The target is the ribosome maturation factor RimM from Propionibacteriaceae, and the binder is a nanobody.

Target sequence: MGEMVEVTVGRIGRGHGIKGEVMIELRTDEPARRFQPGVKLALGTGLRSVEIATTRWHRGRLVVTLVGYPDRTAVDALTGEWLSLRVPADELPSEPEEYFDRQLVGLGVLDHAGGRVGTVAEVLHMPAQDLLRVDVGGDDRLIPFVSALVPRVDLGAGVIQLADVPGLLEDEE

Starting binder sequence: QVQLVESGGGLVQVGGSLRLSCVVSGSIDNLGYMGWYRQAPGKRREMVADIDPNDITNYAGSVKGRFTISRDNAKKTSYLQMNNVKPEDTGVYYCRLGWNNGYWGQGTQVTVSS

Predicted starting complex, target first:
Amino acid sequence: MGEMVEVTVGRIGRGHGIKGEVMIELRTDEPARRFQPGVKLALGTGLRSVEIATTRWHRGRLVVTLVGYPDRTAVDALTGEWLSLRVPADELPSEPEEYFDRQLVGLGVLDHAGGRVGTVAEVLHMPAQDLLRVDVGGDDRLIPFVSALVPRVDLGAGVIQLADVPGLLEDEE
Amino acid sequence: QVQLVESGGGLVQVGGSLRLSCVVSGSIDNLGYMGWYRQAPGKRREMVADIDPNDITNYAGSVKGRFTISRDNAKKTSYLQMNNVKPEDTGVYYCRLGWNNGYWGQGTQVTVSS
Repeated sequence: MGEMVEVTVGRIGRGHGIKGEVMIELRTDEPARRFQPGVKLALGTGLRSVEIATTRWHRGRLVVTLVGYPDRTAVDALTGEWLSLRVPADELPSEPEEYFDRQLVGLGVLDHAGGRVGTVAEVLHMPAQDLLRVDVGGDDRLIPFVSALVPRVDLGAGVIQLADVPGLLEDEE
Repeated sequence: QVQLVESGGGLVQVGGSLRLSCVVSGSIDNLGYMGWYRQAPGKRREMVADIDPNDITNYAGSVKGRFTISRDNAKKTSYLQMNNVKPEDTGVYYCRLGWNNGYWGQGTQVTVSS
């Protein structure tokens, strides 16, 4: 067992504007640490990397520019690429079938495509089932904590992943 | 058209040192994950060391403290400095670029003699 493992921290989204900005679909609850100017992230299969040039937030979403990718045409070639880096393996959980509330609160919440949509703020224990209260950009979502809706809990990566269920994350706005 | 070319292998005495190099050629830049693996006769190929784009390294327990991986991005080269070599370090050393569908070099033989 190695001491370091590769984890996905994001996915390159669509270009934003004409100046080579791209939106990042986050897969980490430490985006300011992981996406600092100068940080290099491995693409997809690990053959190539990109370096973060600038970052900014736009309506709760991270927008970055990349060194060597100055315009929309350059970044369009990267749409959909997964971004990863190494983290210590000893952050991985050992007991996946049962969780304490403190292990779940603070986890990043990923949609079915691996996009980060929020953070677990609270676990609510109801008679019929447990619910996760997820903070999505300052709004709350209640998600039943059952394997059909939350098929993966990854304490080592600090995330849970939601199933592809219509309406699960939709805001009433 | 990406090729990985190892060099620096050969015969080395127990306790000695050897430096392996791997040059990545072809029309590829901004290299990602680079590593070194080895295979002794009759054994499976094992990871020795690897290094990410931010120079974060990982080592197999058997080489930690004795081997050092580094990279020179301008030369598209990774290095494995092997110090205080032991007989169990004997094997074919392979350079790697990427992790899942990545590239391998053809390997360079390292033989540790007593």

Every structure and every outcome described here comes from computation, and none of it has been measured in an experiment.

## Step 1: W99R

Applied to the starting design, which serves as the first baseline, the substitution W99R is predicted to favor binding. Position 99 lies in CDR3. In the baseline, W99 lies against the target's E6, A42, T45 and G46, and its backbone hydrogen-bonds with that of T45. R99 keeps the backbone pairing but gives up most of the broad aromatic contact. In exchange it forms a salt bridge with E6, and its side chain hydrogen-bonds to the backbone of G44. A likely reason for the gain is charge: E6 is acidic, and arginine offers it a positive partner where tryptophan cannot. R99 is carried forward into the new baseline.

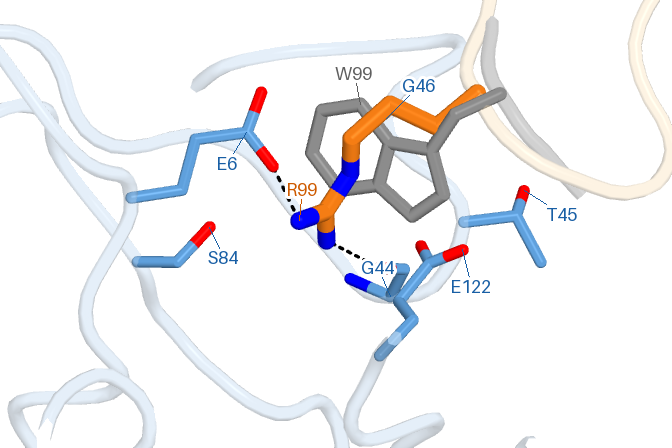
Close-up of W99R, with the old side chain in gray, the new one in orange and target residues E6, G44, T45, G46, S84 and E122 in blue; the old binder is laid onto the new pose. In every panel, a dashed line is a polar contact in that particular model; the discussion ignores those that don't recur across predictions.

## Step 2: Y33T

The Y33T mutant should, by prediction, bind the target less avidly than the baseline. Y33 is a CDR1 residue whose ring rests on the target's E6, A42 and R86, while its backbone pairs with that of G46. T33 retains the backbone pairing but loses all three side-chain contacts. R99 gains some contact with T45, which evidently does not compensate. The inference is one of size: threonine is too small to cover the surface that tyrosine covered. The baseline keeps Y33.

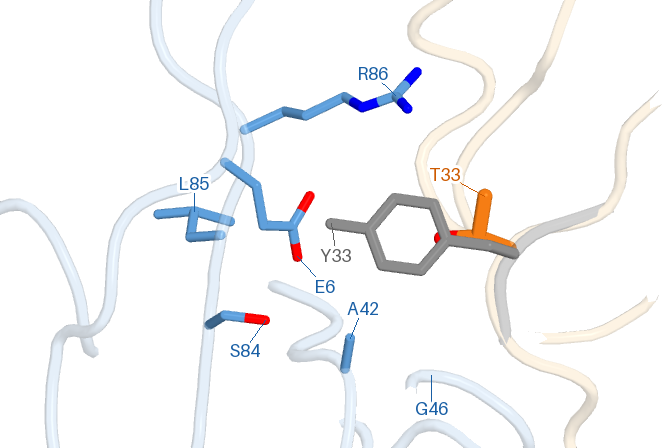
Close-up of Y33T with target residues E6, A42, G46, S84, L85 and R86.

## Step 3: D50W

D50W in the binder, when compared with the baseline, produces much looser predicted binding. D50, in CDR2, forms a salt bridge with the target's R86. With W50 in its place, the model no longer settles on a reliable arrangement of the two proteins, so there are no new contacts to interpret. Charge offers a plausible explanation, since tryptophan is large and neutral and cannot replace the acidic partner that R86 had. D50 stays in the baseline.

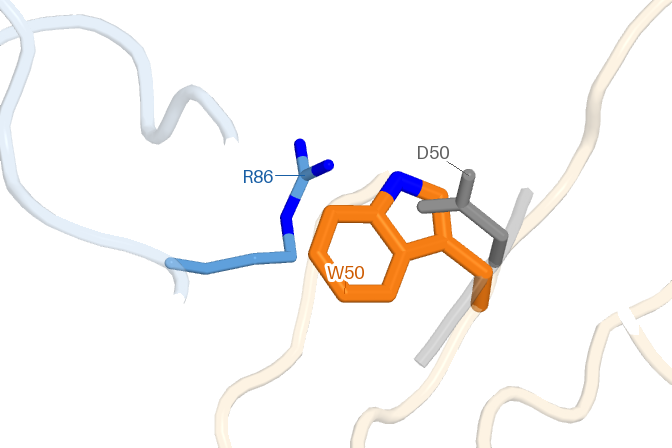
Close-up of D50W with target residue R86.

## Step 4: N101Q

According to the structural model, N101Q leaves binding to the target essentially unaffected. N101 belongs to CDR3 and has no lasting contact with the target in the baseline. The longer Q101 reaches T45 and rests against it. Elsewhere, the hydrogen bond from the side chain of N58 to the backbone of the target's M4 disappears. One small contact is gained and another lost, which may be why the prediction hardly moves. The substitution is not carried forward.

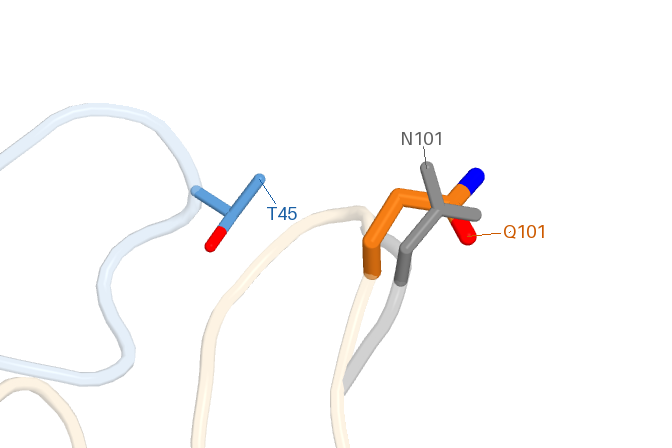
Close-up of N101Q with target residue T45.

## Step 5: G32L and Y33F

Relative to the baseline, the paired substitutions G32L and Y33F greatly weaken the modelled association with the target. Both positions are in CDR1. G32 pairs backbone to backbone with the target's L47, and Y33 does the same with G46 while its ring covers E6, A42 and R86. For the double mutant, the model gives no trustworthy placement, so the fate of these contacts is unknown. Y33F is the milder change, because phenylalanine keeps the aromatic ring and loses only the hydroxyl, whereas G32L adds a side chain where there was none. That makes G32L the natural suspect, but this step cannot separate the two. The baseline is unchanged.

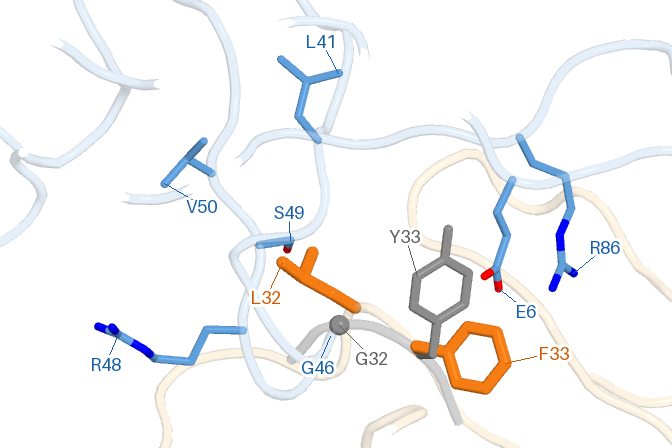
Close-up of Y33F and G32L, the variant laid onto the earlier design's pose, with target residues E6, L41, G46, R48, S49, V50 and R86.

## Step 6: N100D

Applied to the baseline, N100D is predicted to be close to binding-neutral. N100, in CDR3, only grazes the target's T45. D100 is nearly the same size and makes a somewhat firmer contact with T45, while the hydrogen bond from N58 to the backbone of M4 is lost, as it was with N101Q. The added negative charge finds no basic partner among the listed contacts, which fits the lack of any clear benefit. N100 remains in the baseline.

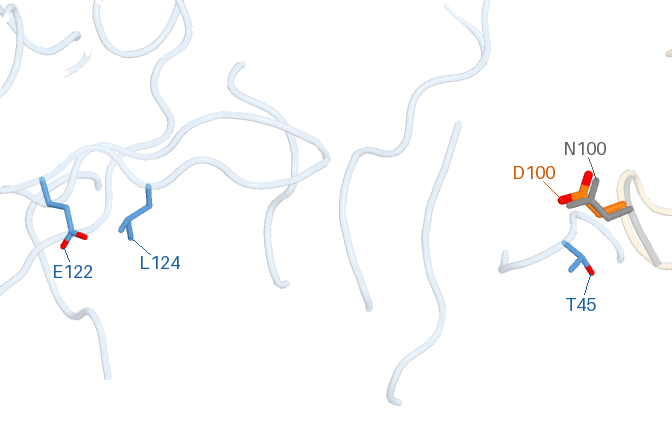
Close-up of N100D with target residues T45, E122 and L124.

## Step 7: L31D and P53K

The double mutant L31D and P53K should, by prediction, bind the target far less avidly than the baseline. L31, in CDR1, makes a hydrogen bond to S49 through its own backbone. P53, in CDR2, rests against the target's K40 and S49. Once both are replaced, the model finds no dependable pose. One possible contributor is like charge, since K53 would bring a second lysine close to K40. L31D also changes a greasy side chain into an acidic one, and nothing here shows how the loss divides between the two. Neither substitution is kept.

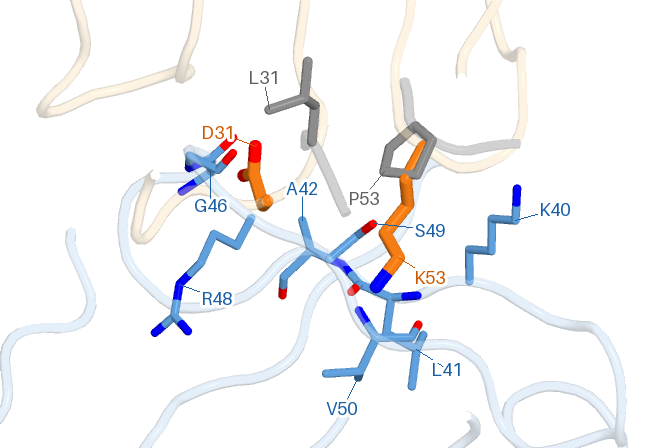
Close-up of L31D and P53K, the variant laid onto the earlier design's pose, with target residues K40, L41, A42, G46, L47, R48, S49 and V50.

## Step 8: G32W

G32W in the binder, when compared with the baseline, produces much looser predicted binding. This substitution tests position 32 of CDR1 by itself. G32 contributes no side chain, only the backbone pairing with the target's L47. With W32 the model cannot place the binder with any confidence. The probable reason is bulk: glycine lets the two chains come close together, and the largest of the natural side chains would have to fit into that narrow space. G32 stays.

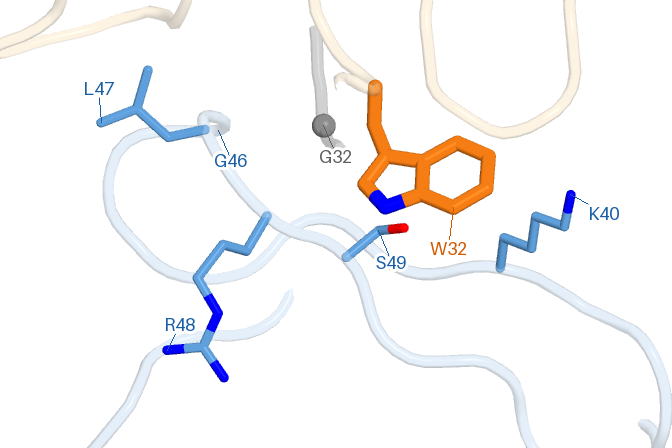
Close-up of G32W with target residues K40, G46, L47, R48 and S49.

## Step 9: Y33L and M34I

According to the structural model, Y33L and M34I together increase binding to the target. L33 gives up the tyrosine's contacts with E6 and R86, but it still lies against A42, adds contact with G46 and preserves the backbone pairing there. Residue 34 has no lasting contact with the target as either methionine or isoleucine. Nearby, I28 now also touches L47, and R99 shifts some of its packing from E6 to T45. A reasonable inference is that a compact hydrophobic side chain suits A42 and G46, where the small, more polar threonine of step 2 did not. Still, the gain belongs to the pair, and any share due to M34I is unresolved. Both substitutions enter the baseline, alongside R99.

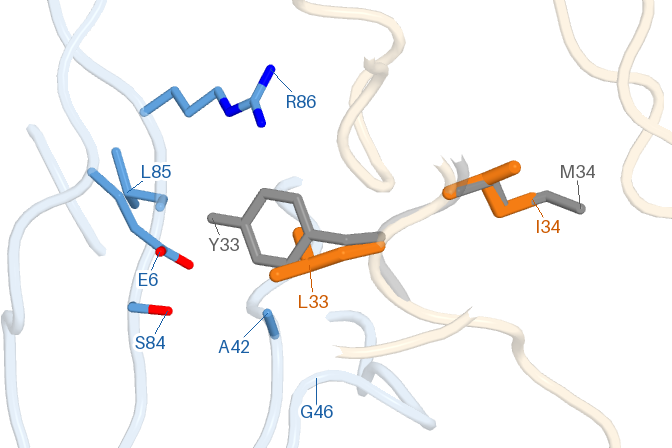
Close-up of Y33L and M34I with target residues E6, A42, G46, S84, L85 and R86.

## Step 10: R99T

Relative to the new baseline, R99T greatly weakens the modelled association with the target. In this baseline, the side chain of R99 forms the salt bridge with E6 and hydrogen-bonds to S84 and to the backbone of G44. T99 loses all of these. It keeps the backbone pairing and the packing with T45, and adds a side-chain hydrogen bond to the T45 backbone. The likely cause is the missing charge and reach, as threonine is short and neutral and leaves E6 without a partner. R99 is retained.

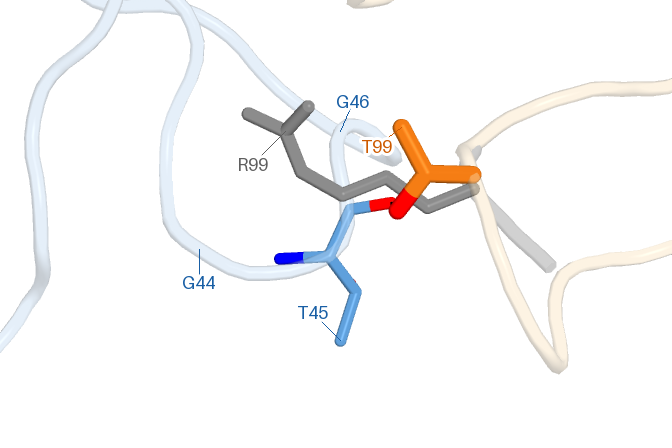
Close-up of R99T, the old binder laid onto the new pose, with target residues G44, T45 and G46.

## Step 11: G32L

Applied to the baseline, G32L alone is predicted to disfavor binding strongly. This is half of the pair from step 5, now tested beside L33. Again the model offers no reliable pose, so the backbone pairing between G32 and the target's L47 can no longer be counted on. Leucine is much smaller than tryptophan, yet the result resembles that of G32W, which suggests that position 32 has little room for a sizeable side chain. It also shows that G32L can do such damage without Y33F, whose own effect remains unknown. The baseline keeps G32.

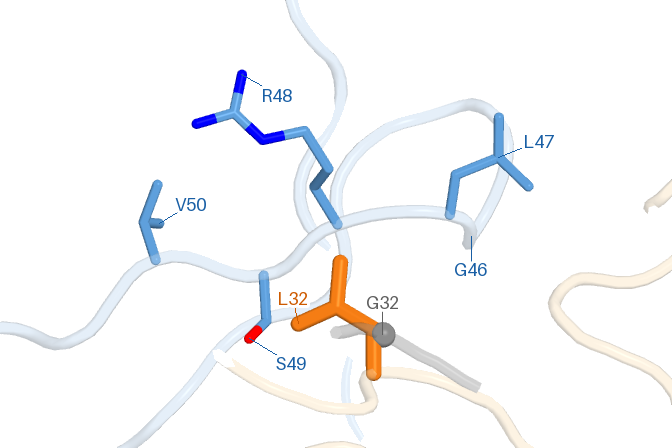
Close-up of G32L, the variant laid onto the earlier design's pose, with target residues G46, L47, R48, S49 and V50.

## Step 12: N58D

The N58D mutant should, by prediction, bind the target about as well as the baseline does. N58, in CDR2, uses its side chain to hydrogen-bond to the backbone of the target's M4. D58 loses that bond and merely skims G2 and R86. The bond therefore seems to contribute little, in keeping with steps 4 and 6, where it vanished without a noticeable change in outcome. N58 stays in the baseline.

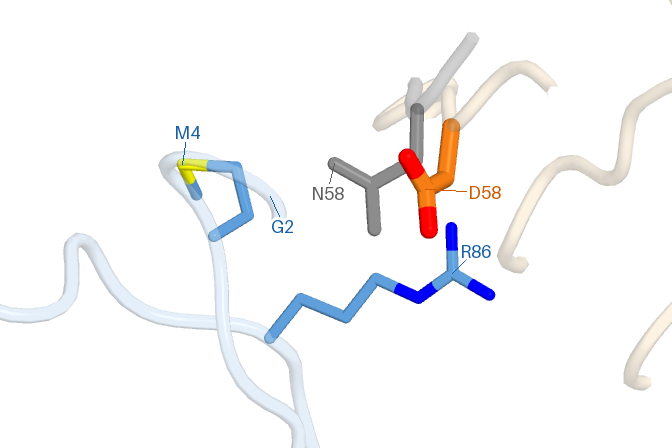
Close-up of N58D with target residues G2, M4 and R86.

## Step 13: N58Y and R99W

N58Y and R99W in the binder, when compared with the baseline, produce much looser predicted binding. Y58 exchanges the hydrogen bond to M4 for packing against E3 and M4. W99 spreads over E6, A42, T45, G46 and R86 and hydrogen-bonds to E6, but the salt bridge and the bonds to G44 and S84 are gone. L33 also loses its contacts with A42 and G46, and the backbone of I56 loses its hydrogen bond to R86. More contact at position 99 thus accompanies a worse prediction, perhaps because the bulky, neutral tryptophan displaces L33 and cannot pair with the charge on E6. The two substitutions were not tested separately here. The baseline stands.

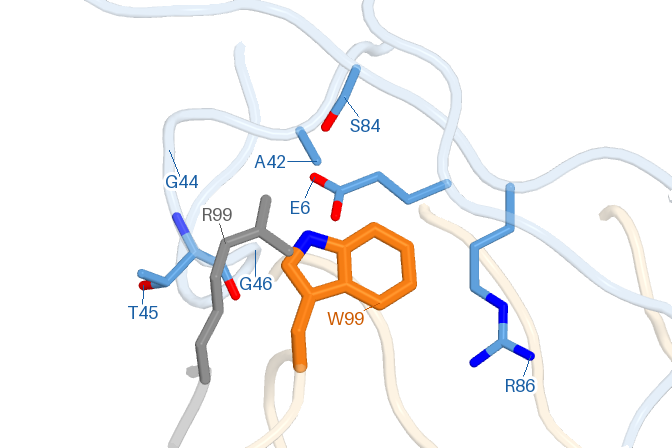
Close-up of R99W with target residues E6, A42, G44, T45, G46, S84 and R86.

## Step 14: G102A

According to the structural model, G102A leaves binding to the target essentially unaffected. G102, near the end of CDR3, touches L47 only lightly, and A102 has no steady contact at all. Alanine adds just one small nonpolar group, and with so little interaction to lose, an unchanged prediction is unsurprising. G102 remains.

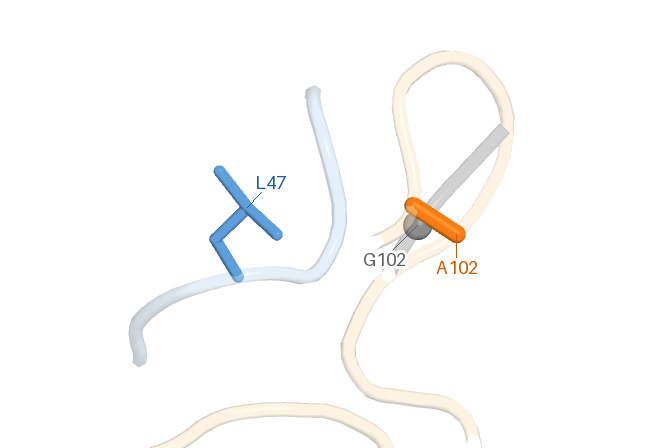
Close-up of G102A with target residue L47.

## Step 15: D29E and G98K

Relative to the baseline, D29E and G98K together greatly weaken the modelled association with the target. D29, in CDR1, passes close to the target's R48, and G98, in CDR3, lightly touches T45, G46 and L47. The double mutant has no pose firm enough to interpret. D29E preserves the negative charge, while G98K puts a long, charged side chain where there was none, so G98K looks the more disruptive. That is only an inference, because the pair was never split. Neither is carried forward.

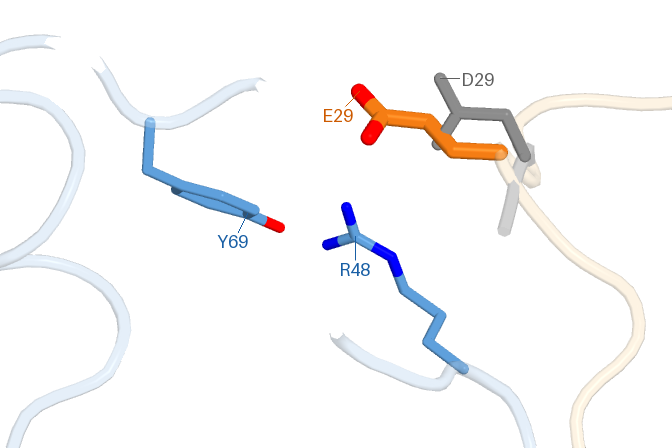
Close-up of D29E, the variant laid onto the earlier design's pose, with target residues R48 and Y69.

## Step 16: I51P

Applied to the baseline, I51P is predicted to disfavor binding strongly. I51, in CDR2, only brushes R86, and the model finds no reliable pose for P51. So slight a contact does not explain so large a loss. Proline is known to restrict the backbone, so a disturbed loop is possible, but the contacts cannot confirm it. I51 stays.

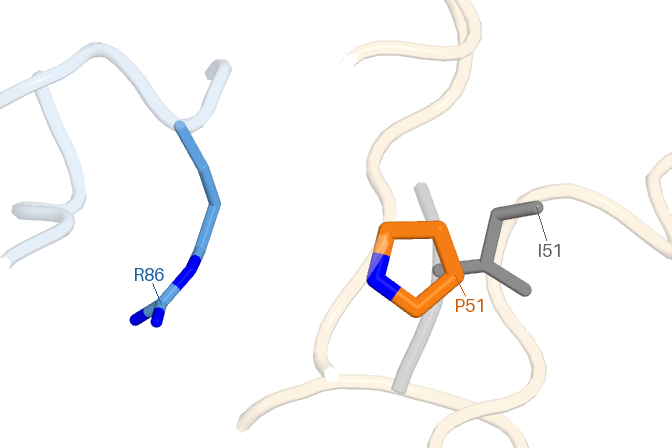
Close-up of I51P with target residue R86.

## The final design

The best design overall is the starting binder with W99R, Y33L and M34I. It is predicted to bind far better than the start, though the model is only moderately confident in its interface.

Final binder sequence: QVQLVESGGGLVQVGGSLRLSCVVSGSIDNLGLIGWYRQAPGKRREMVADIDPNDITNYAGSVKGRFTISRDNAKKTSYLQMNNVKPEDTGVYYCRLGRNNGYWGQGTQVTVSS

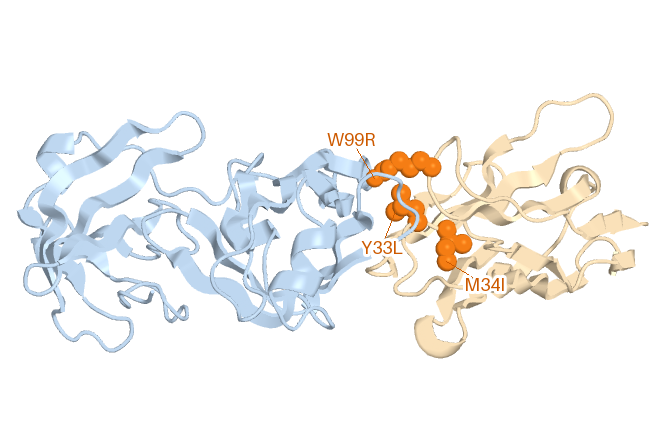
The whole final complex, with the target in pale blue, the binder in pale orange and the side chains that differ from the start as orange spheres.

## What this target asks of a binder

The predictions favor a binder that matches the target's charges and lies close along its G44 to S49 stretch. Position 99 calls for a long, basic side chain to meet E6. Threonine there is predicted to be much worse, and tryptophan falls behind arginine in both comparisons, although the second also included N58Y. Position 50 calls for an acid opposite R86, and the one bulky, neutral replacement tried fares badly.

Position 33 favors a side chain that covers A42. Leucine does well there, though only in company with M34I, while threonine falls short and phenylalanine was never isolated. Position 32 should remain glycine, since both leucine and tryptophan are predicted to be very costly beside L47. Proline at position 51 is also best avoided.

The pairs L31D with P53K and D29E with G98K are warnings without a clear culprit. Positions 100, 101 and 102 tolerate the small changes tried, as does position 58 with aspartate, so they offer freedom but no demonstrated gain. Several other contacts, such as N54 with the backbone of K40 and Y103 with L47, persist in the final model but were never tested, and their importance remains open.